Interviewer: The target is a DUF302 domain-containing protein from Rhodobacterales, with this sequence: MRILMALVTGVFLAGTAMAGDNGIIRKESAQGVDETMDALQSALEGAGLTIFARVDHGAGAEGVGEDIGASQLLIFGNPKLGTQAMLDDRSAGLFLPMKVAVFEDETGKTMIAYEDPAAMLGQLGGVAEDAAYIQTMTGALGTFTDGAAQ
The starting binder is a nanobody, with this sequence: EVQLVESGGGLVQPGGSLRLSCAASGFTSDTDVMAWFRQAPGKEREGVSGIRTKLGNTYYADSVKGRFTISSDNAKNTVYLQMNSLRPEDTAVYYCARPEEGFVNLLGPSEYDYWGKGTLVTVSS

In silico complex, binder last:
């Protein structure tokens, strides 16, 4: 199977989003890490999602004497979608709640990364490839992260 | 009580423009998603454009990209669809929609719970 990485041009959004190796979607943010995280968290809270944690990996790295730049992880959930997945396959609980990473890359760009829900949940035998919750998670994660990246 | 009211439809020649408005009232949820859908005679309802009004990002079906622009006036609880360079295939009833849930696929009609009655747009010579 061939994984094709393509640069999509002509869109005015902050960056191009492509599913990479192992089903990770990456996109560039026009804002810094804190600003991107704040926008994403506020929008998800406004949409009724629970924020379980906001992890500061950059501070963790400083604590061991290393500098990885700004790097944070947002962990959040929607029990309506998560429960549907776990009813189909209990192992879905390994991959939920949903998570989005926002970090500064080696060139100083702010990047957003998250798992493609189809790749994440589709490896489970009880989960249909076209499950409604996969379609909802895919579309919603895409548009929330696009909005936060602007 | 809960209402979505579309306006601005009409008859227009190919190449013309129309601006649709959708006024929302009576909603108590803090959902910030609004979208436009359309249904041509004998066809399925299809997504046209959507907006997350808090973040401001917008989405368009491929068939309307570059011709249609969605915007919002949050103070008036109103979204607009500016339709330029109209074609006969844009002829449809246009519906404004709002989901109960905020974590949705914006152009997926099954994700929406509240619908206006629609406004007819006819593009014909």
């Amino acid at each position: 199977m061939r994984i094709l990485m393509a640069l999509v041009t002509g869109v005015f959004l902050a960056g191009t989003a492509m599913a990479g190796d192992n089903g990770i979607i990456r996109k560039e943010s026009a804002q810094g890490v804190d600003e991107t995280m704040d926008a994403l968290q506020s929008a998800l809270e406004g949409a009724g999602l629970t924020i379980f944690a906001r992890v500061d990996h950059g501070a963790g790295a400083e604590g061991v004497g290393e500098d990885i730049g700004a790097s944070q992880l947002l962990i959040f959930g929607n029990p309506k979608l998560g429960t549907q997945a776990m009813l189909d396959d209990r192992s879905a609980g390994l991959f939920l709640p949903m998570k989005v990473a926002v970090f500064e890359d080696e060139t100083g760009k702010t990047m957003i990364a998250y798992e493609d829900p189809a790749a994440m949940l589709g490896q489970l035998g009880g989960v249909a490839e076209d499950a409604a919750y996969i379609q909802t998670m895919t579309g919603a994660l895409g548009t929330f992260t696009d909005g936060a990246a602007q | 009580e809960v209402q979505l009211v579309e306006s601005g439809g009409g008859l227009v020649q190919p190449g013309g423009s129309l601006r649709l408005s959708c006024a929302a009232s009576g909603f108590t949820s803090d959902t910030d998603v609004m979208a436009w859908f359309r249904q041509a005679p004998g066809k399925e309802r299809e997504g046209v454009s959507g907006i997350r009004t808090k973040l401001g990002n917008t989405y368009y079906a491929d068939s309307v990209k570059g011709r249609f622009t969605i915007s919002s006036d949050n103070a008036k609880n109103t979204v607009y669809l500016q339709m330029n360079s109209l074609r006969p295939e844009d002829t449809a009833v246009y519906y404004c929609a709002r989901p109960e849930e905020g974590f949705v696929n914006l152009l997926g009609p099954s994700e929406y719970d509240y619908w206006g009655k629609g406004t007819l747009v006819t593009v014909s010579s």
Where does it sit?

Designer: On two helical stretches of the target, Ala39 to Gly47 and Thr136 to Gly147, with Phe76, Lys80, Leu81 and Met98 close by. The binder's third loop (CDR3) puts Phe103 into a greasy pocket formed by Leu44, Leu49, Leu81, Met98, Ala140, Leu141 and Phe144 of the target. Its Glu101 forms a salt bridge with target Lys80. From the second loop (CDR2), Arg52, Leu55, Asn57 and Tyr59 reach Ala43, Thr143, Phe144, Asp146 and Gly147. Numbers simply count along each chain, not by an antibody scheme. The structures are models and every change in binding is a prediction; nothing here has been measured.

Interviewer: The first candidate is F103Y. What is at stake there?

Designer: Binder Phe103 fills that greasy pocket, so this change adds one hydroxyl to a buried ring. It is strongly disfavored by the calculation, and the baseline stays as it was. Tyr103 gets no reliable placement in the model. The likely reason is that the hydroxyl brings polarity into a pocket lined mostly with nonpolar side chains.

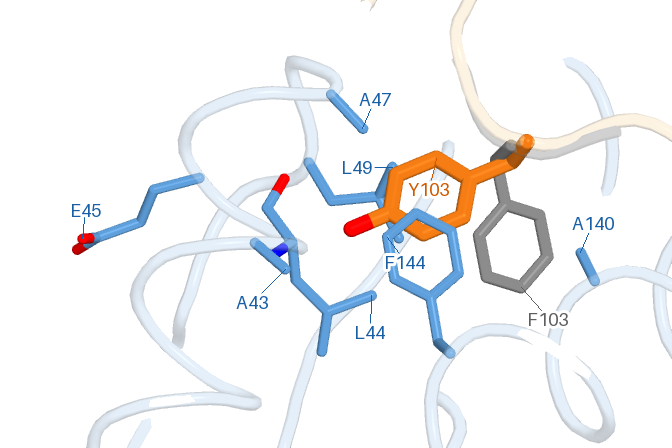
F103Y, with the old side chain in gray, the new one in orange and target residues, including Leu44, Leu49, Ala140 and Phe144, in blue. In every panel, a dashed line is a polar contact in that particular model; the text counts only contacts that most of the models share.

Interviewer: Same position, different ring: F103W.

Designer: The old residue is again Phe103, in the same pocket. This change is predicted to improve binding, and W103 joins the baseline. Trp103 keeps all of the phenylalanine's contacts and adds target Phe76 and Met137. Nearby, the backbone of binder Gly102 gains a hydrogen bond with the backbone of Ala47. A larger aromatic surface probably fills the pocket more fully.

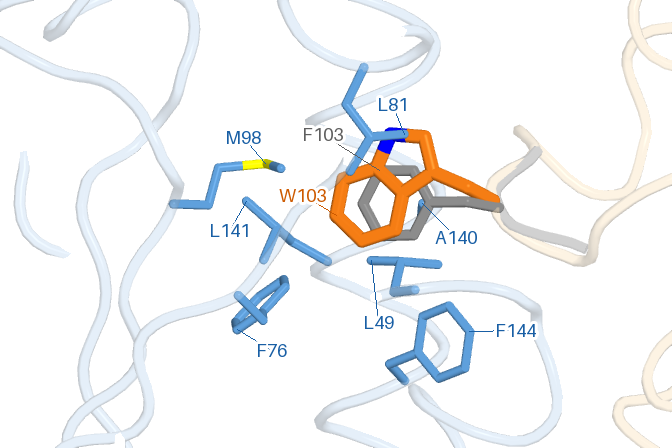
F103W beside target residues Leu49, Phe76, Leu81, Met98, Ala140, Leu141 and Phe144.

Interviewer: Now two changes at once, D30S and L55K.

Designer: Asp30, in the first loop (CDR1), only grazes target Gly46. Leu55 does more: it rests against Ala43, Phe144 and Gly147, and its backbone hydrogen-bonds to Gln150. The predicted effect is negative, and large. The baseline is unchanged, and the model finds no dependable position for either new residue. Lysine may be a poor swap for leucine beside nonpolar Ala43 and Phe144, but the pair doesn't show which change does the harm.

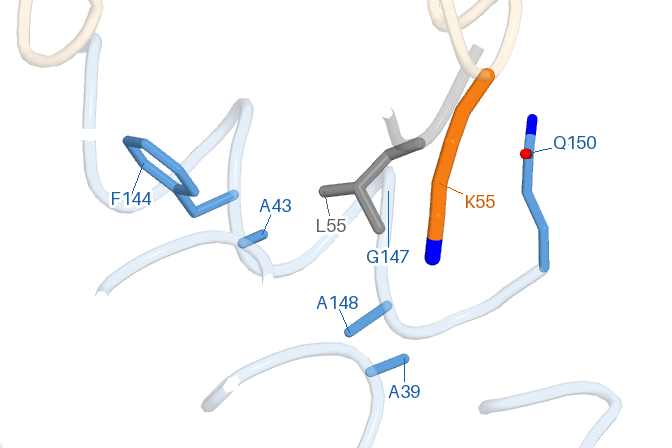
L55K near target residues Ala39, Ala43, Phe144, Gly147 and Gln150.

Interviewer: Next door, R52H.

Designer: Arg52 hydrogen-bonds to target Thr143 and lies against Thr143 and Phe144. With histidine, the candidate is expected to be a weaker binder, so Arg52 stays. His52 has no steady contact with the target. Other contacts go too: Leu55's backbone bond to Gln150, Gly102's to Ala47, and Trp103's touch on Met137. Histidine is shorter than arginine, and probably can't make the same reach.

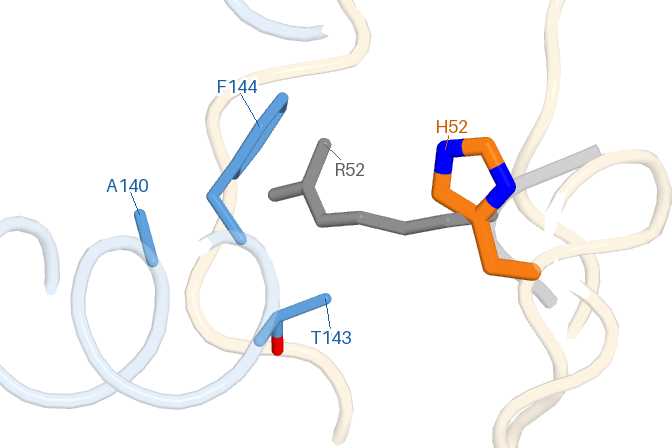
R52H near target residues Ala140, Thr143 and Phe144.

Interviewer: Then R52I together with L55K.

Designer: The old contacts are the ones just described: Arg52 on Thr143 and Phe144, Leu55 on Ala43, Phe144 and Gly147. The modelled interaction gets much stronger, and both changes enter the baseline. The whole pose shifts. Ile52 now rests on Ala43 and Gly46, while Lys55 forms a salt bridge with target Glu45. The first loop moves in as well, with Thr31 and Val33 against Ala47 and Asp32 bonded backbone to backbone with Gly46. In exchange, Asn57 and Tyr59 give up some earlier contacts. The new charge pairing is a plausible contributor, though the two changes can't be credited separately.

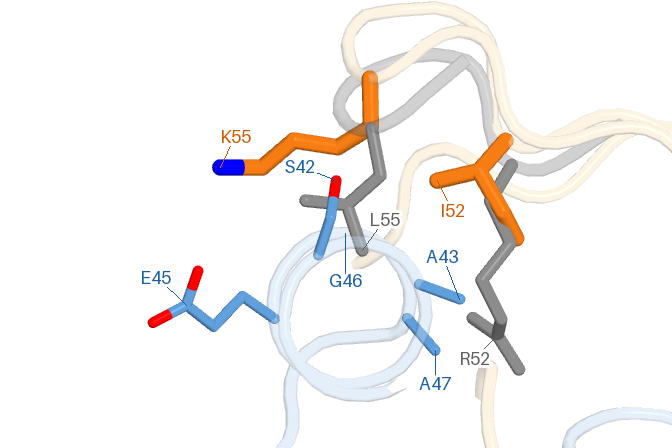
R52I and L55K near target residues Ser42, Ala43, Glu45, Gly46 and Ala47.

Interviewer: D30S comes back, this time alone.

Designer: In this pose Asp30 grazes Ala47 and Gly48 and does little else. The prediction is essentially level, and the baseline keeps Asp30. Ser30 grazes only Gly48. A side chain with so little contact probably has little to lose.

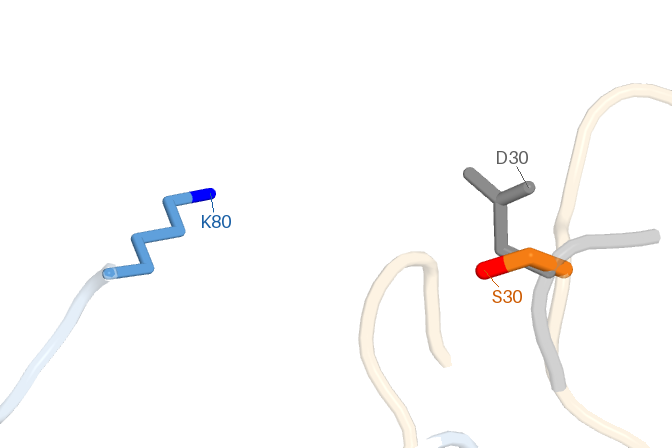
D30S, with target residue Lys80 drawn.

Interviewer: Back to the third loop, with W103F and N105F together.

Designer: Trp103 fills the greasy pocket, and Asn105 rests on target Gly139. This double change is predicted to impair binding severely, so both residues stay. Neither phenylalanine is placed with any confidence. Since Phe103 was modelled in this pocket in the starting design, a bulky ring at 105 is a reasonable suspect, but N105F wasn't tried alone.

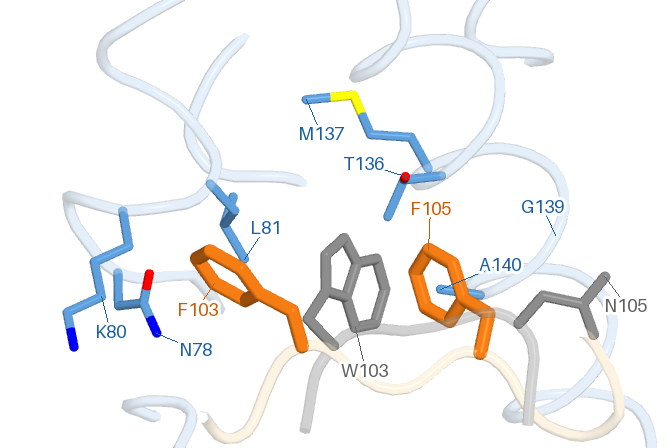
W103F and N105F near target residues Leu81, Thr136, Met137, Gly139 and Ala140.

Interviewer: What about W103P with L106V?

Designer: Trp103 is in the pocket. Leu106 lies against Thr143 and Phe144, and its backbone hydrogen-bonds to Thr143. Together these changes are heavily disfavored by the calculation, and the baseline holds. The model offers no trustworthy placement for Pro103 or Val106. Proline has no aromatic ring to fill the pocket, which probably matters, although L106V may add to the damage.

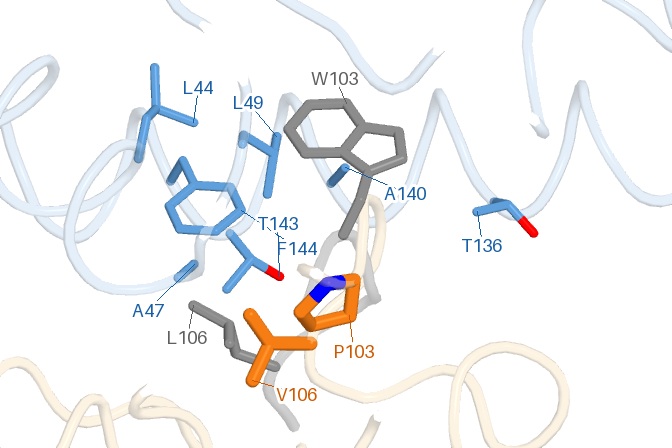
W103P and L106V near target residues Leu44, Leu49, Ala140, Thr143 and Phe144.

Interviewer: On to the first loop: T31H.

Designer: Thr31 makes one contact, against target Ala47. With this change the candidate is expected to be a stronger binder, and H31 is carried forward. Yet the listed contact is the same, His31 against Ala47. Histidine is larger and may cover more surface, but the contacts don't really explain the gain.

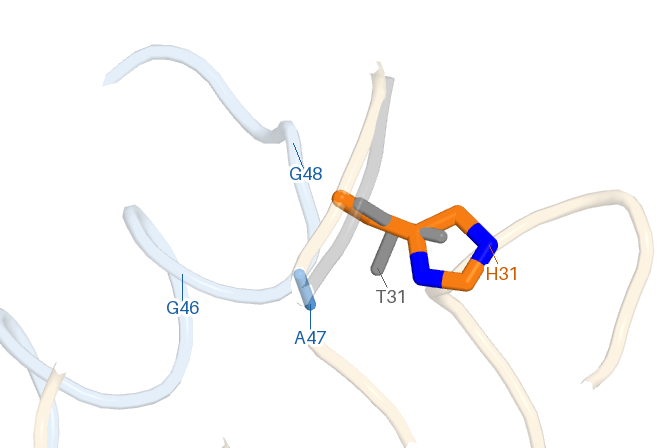
T31H near target residues Gly46, Ala47 and Gly48.

Interviewer: Its neighbor Val33 also meets Ala47. What does V33F do?

Designer: It replaces a compact side chain resting on Ala47 with a large ring. The predicted effect is strongly negative, and Val33 remains. Phe33 has no settled pose in the model. The likeliest problem is size: there may be no room for a ring so close to the helix.

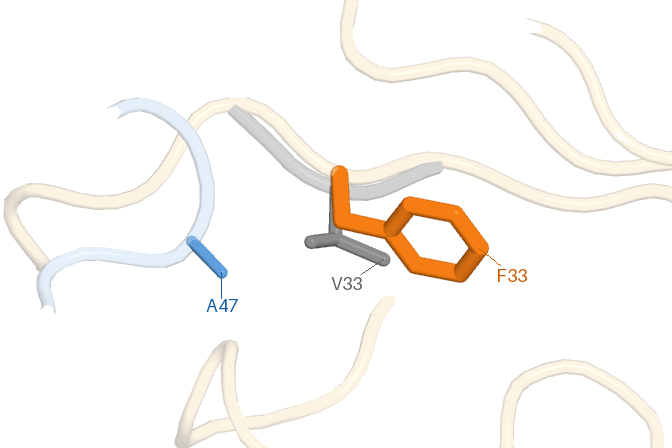
V33F near target residue Ala47.

Interviewer: Next, Y59Q and E111R as a pair.

Designer: Tyr59 lies against target Thr143 and Gly147, while Glu111 just brushes Thr136. The modelled interaction gets far weaker, and neither change is kept. Both new residues lack a believable position. Glutamine loses the aromatic ring and arginine reverses a charge; either could contribute, and this candidate can't separate them.

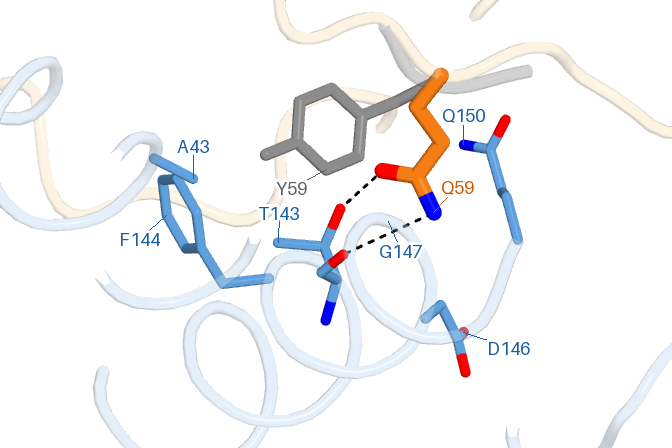
Y59Q near target residues Ala43, Thr143, Phe144, Asp146 and Gly147.

Interviewer: And D32G with I52L?

Designer: Asp32 bonds through its backbone to the backbone of Gly46, and Ile52 sits on Ala43 and Gly46. The pair is predicted to impair binding by a wide margin, so the baseline stands. Gly32 keeps its backbone bond, but Leu52 touches only Ala43. Lys55 moves off Gly46, and Asn57 loses hydrogen bonds to Ser42 and to the backbone of Ala39. Leucine's different branching may fit less well here, though glycine's added flexibility could also play a part.

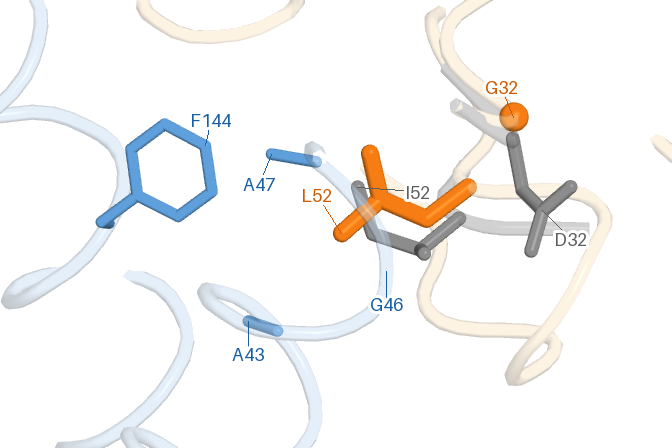
D32G and I52L near target residues Ala43, Gly46, Ala47 and Phe144.

Interviewer: Position 59 again, alone this time: Y59S.

Designer: Tyr59 is still against Thr143 and Gly147. Serine is disfavored by the calculation, and the tyrosine stays. Ser59 only skims Thr143 and Gln150, and the salt bridge between binder Lys55 and target Glu45 disappears as well. Serine is probably too small to replace the surface that the ring covers.

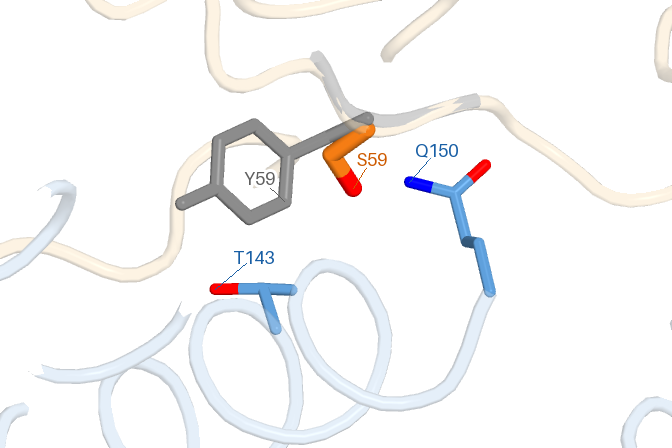
Y59S near target residues Thr143 and Gln150.

Interviewer: Lys55 itself is next, with K55L.

Designer: Lys55 pairs with Glu45 and lies along Gly46. Putting leucine back is expected to give a weaker binder, so Lys55 stays. Leu55 rests on Ser42 instead. The simplest reading is that leucine has no charge to offer Glu45.

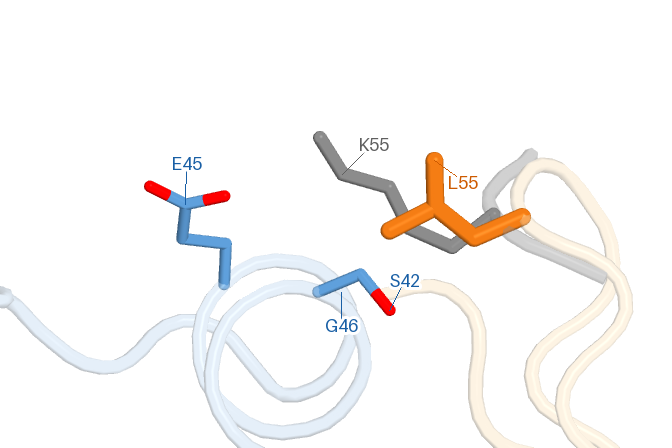
K55L near target residues Ser42, Glu45 and Gly46.

Interviewer: Now L106A and L107I.

Designer: Leu106 covers Thr143 and Phe144 and bonds to Thr143 through its backbone. Leu107 has only a glancing touch on Thr143. The predicted effect is negative by a large amount, and both leucines are retained. The model can't place either replacement reliably. Alanine offers much less nonpolar surface than leucine, which may be the main loss, though the two changes weren't separated.

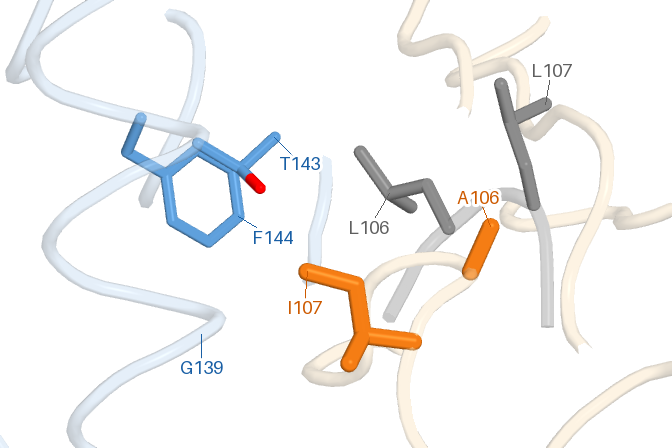
L106A and L107I near target residues Gly139, Thr143 and Phe144.

Interviewer: K55H with N105M?

Designer: Lys55 holds Glu45, and Asn105 rests on Gly139. Binding is predicted to be much poorer, and the baseline doesn't change. His55 still touches Ser42, Glu45 and Gly46, but without the salt bridge. Met105 leaves Gly139 and only skims Thr143. Trp103 shifts too, dropping Leu44, Phe76 and Met98 for Gly48, Asn78 and Lys80. That partial retreat from the greasy pocket is the probable cost, whichever change sets it off.

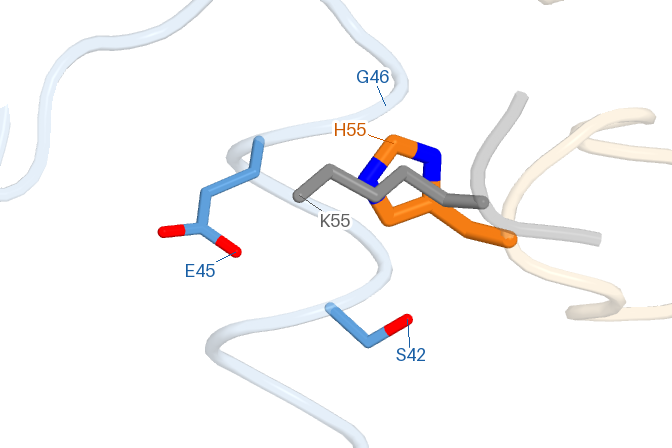
K55H near target residues Ser42, Glu45 and Gly46.

Interviewer: D30S once more, now with His31 beside it.

Designer: Asp30 grazes Gly48 and nothing more. The calculation sees practically no difference, so Asp30 stays. Ser30 grazes Gly48 in the same way, which fits a position at the edge of the interface.

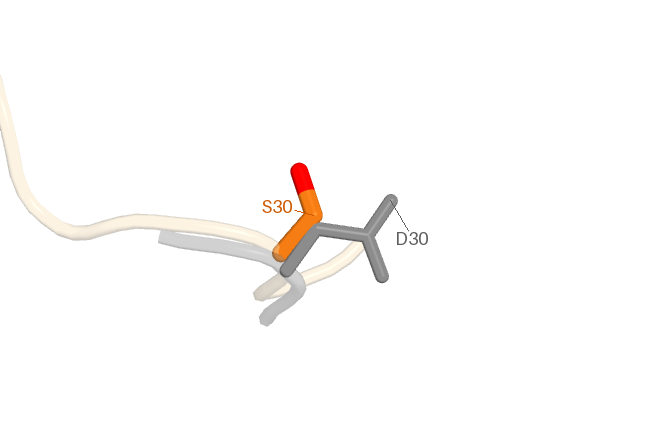
D30S, with no target residue close enough to be drawn.

Interviewer: And H31W with E101D?

Designer: His31 sits on Ala47, and Glu101 both touches Lys80 and forms a salt bridge with it. The modelled interaction gets weaker, so neither change is adopted. On paper little is missing: Trp31 meets Ala47 and Gly48, Asp101 keeps the salt bridge, and Glu111 gains a hydrogen bond to Thr136. The contacts don't explain the drop.

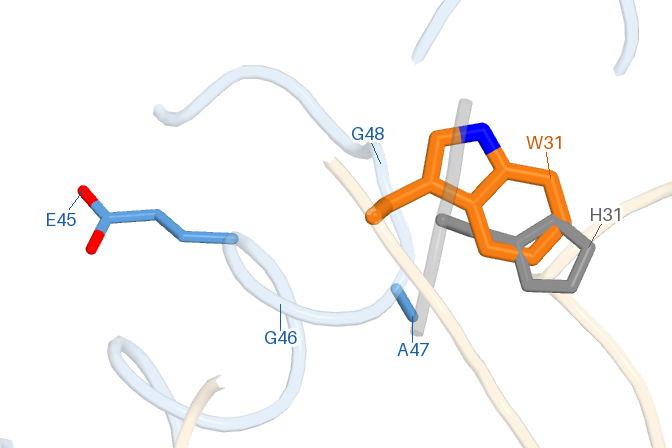
H31W near target residues Glu45, Gly46, Ala47 and Gly48.

Interviewer: So which design stands at the end?

Designer: The baseline set by T31H, which carries F103W, R52I, L55K and T31H. It is predicted to bind far better than the starting design. Its sequence is: EVQLVESGGGLVQPGGSLRLSCAASGFTSDHDVMAWFRQAPGKEREGVSGIITKKGNTYYADSVKGRFTISSDNAKNTVYLQMNSLRPEDTAVYYCARPEEGWVNLLGPSEYDYWGKGTLVTVSS

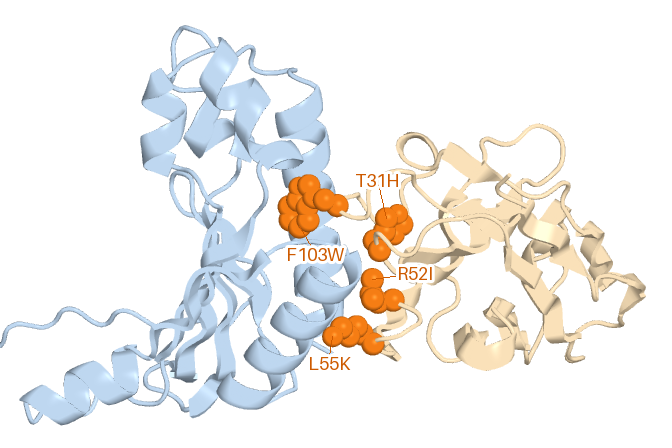
The whole final complex, with the target in pale blue, the binder in pale orange and the changed side chains at 31, 52, 55 and 103 as orange spheres.

Interviewer: What does this target want from a binder?

Designer: First, the predictions favor a broad, nonpolar aromatic at 103 to fill the greasy pocket. Tryptophan beats phenylalanine, tyrosine does badly, and proline fails in a pair.

Second, they favor treating 52 and 55 as a unit. Lys55 does well with Ile52, facing Glu45, and both leucine and, in a pair, histidine do worse there. But lysine fared badly while Arg52 was still present, in a candidate that also carried D30S. A good side chain can depend on its neighbors and on the pose.

Third, keep Tyr59 for its surface against Thr143 and Gly147, and keep Val33 compact beside Ala47. His31 is favored over threonine for reasons that the contacts leave open.

The advice on Leu106, Asn105 and Glu101 is softer, because their replacements were only tried in pairs. Keeping leucine on Thr143 and Phe144, a modest polar residue by Gly139 and an acid facing Lys80 is the cautious choice. Position 30 seems tolerant of serine.

What to avoid is polarity added to the pocket, bulk against Ala47 at position 33, and the loss of the charge partner for Glu45. Whether any of these designs really binds is still unknown.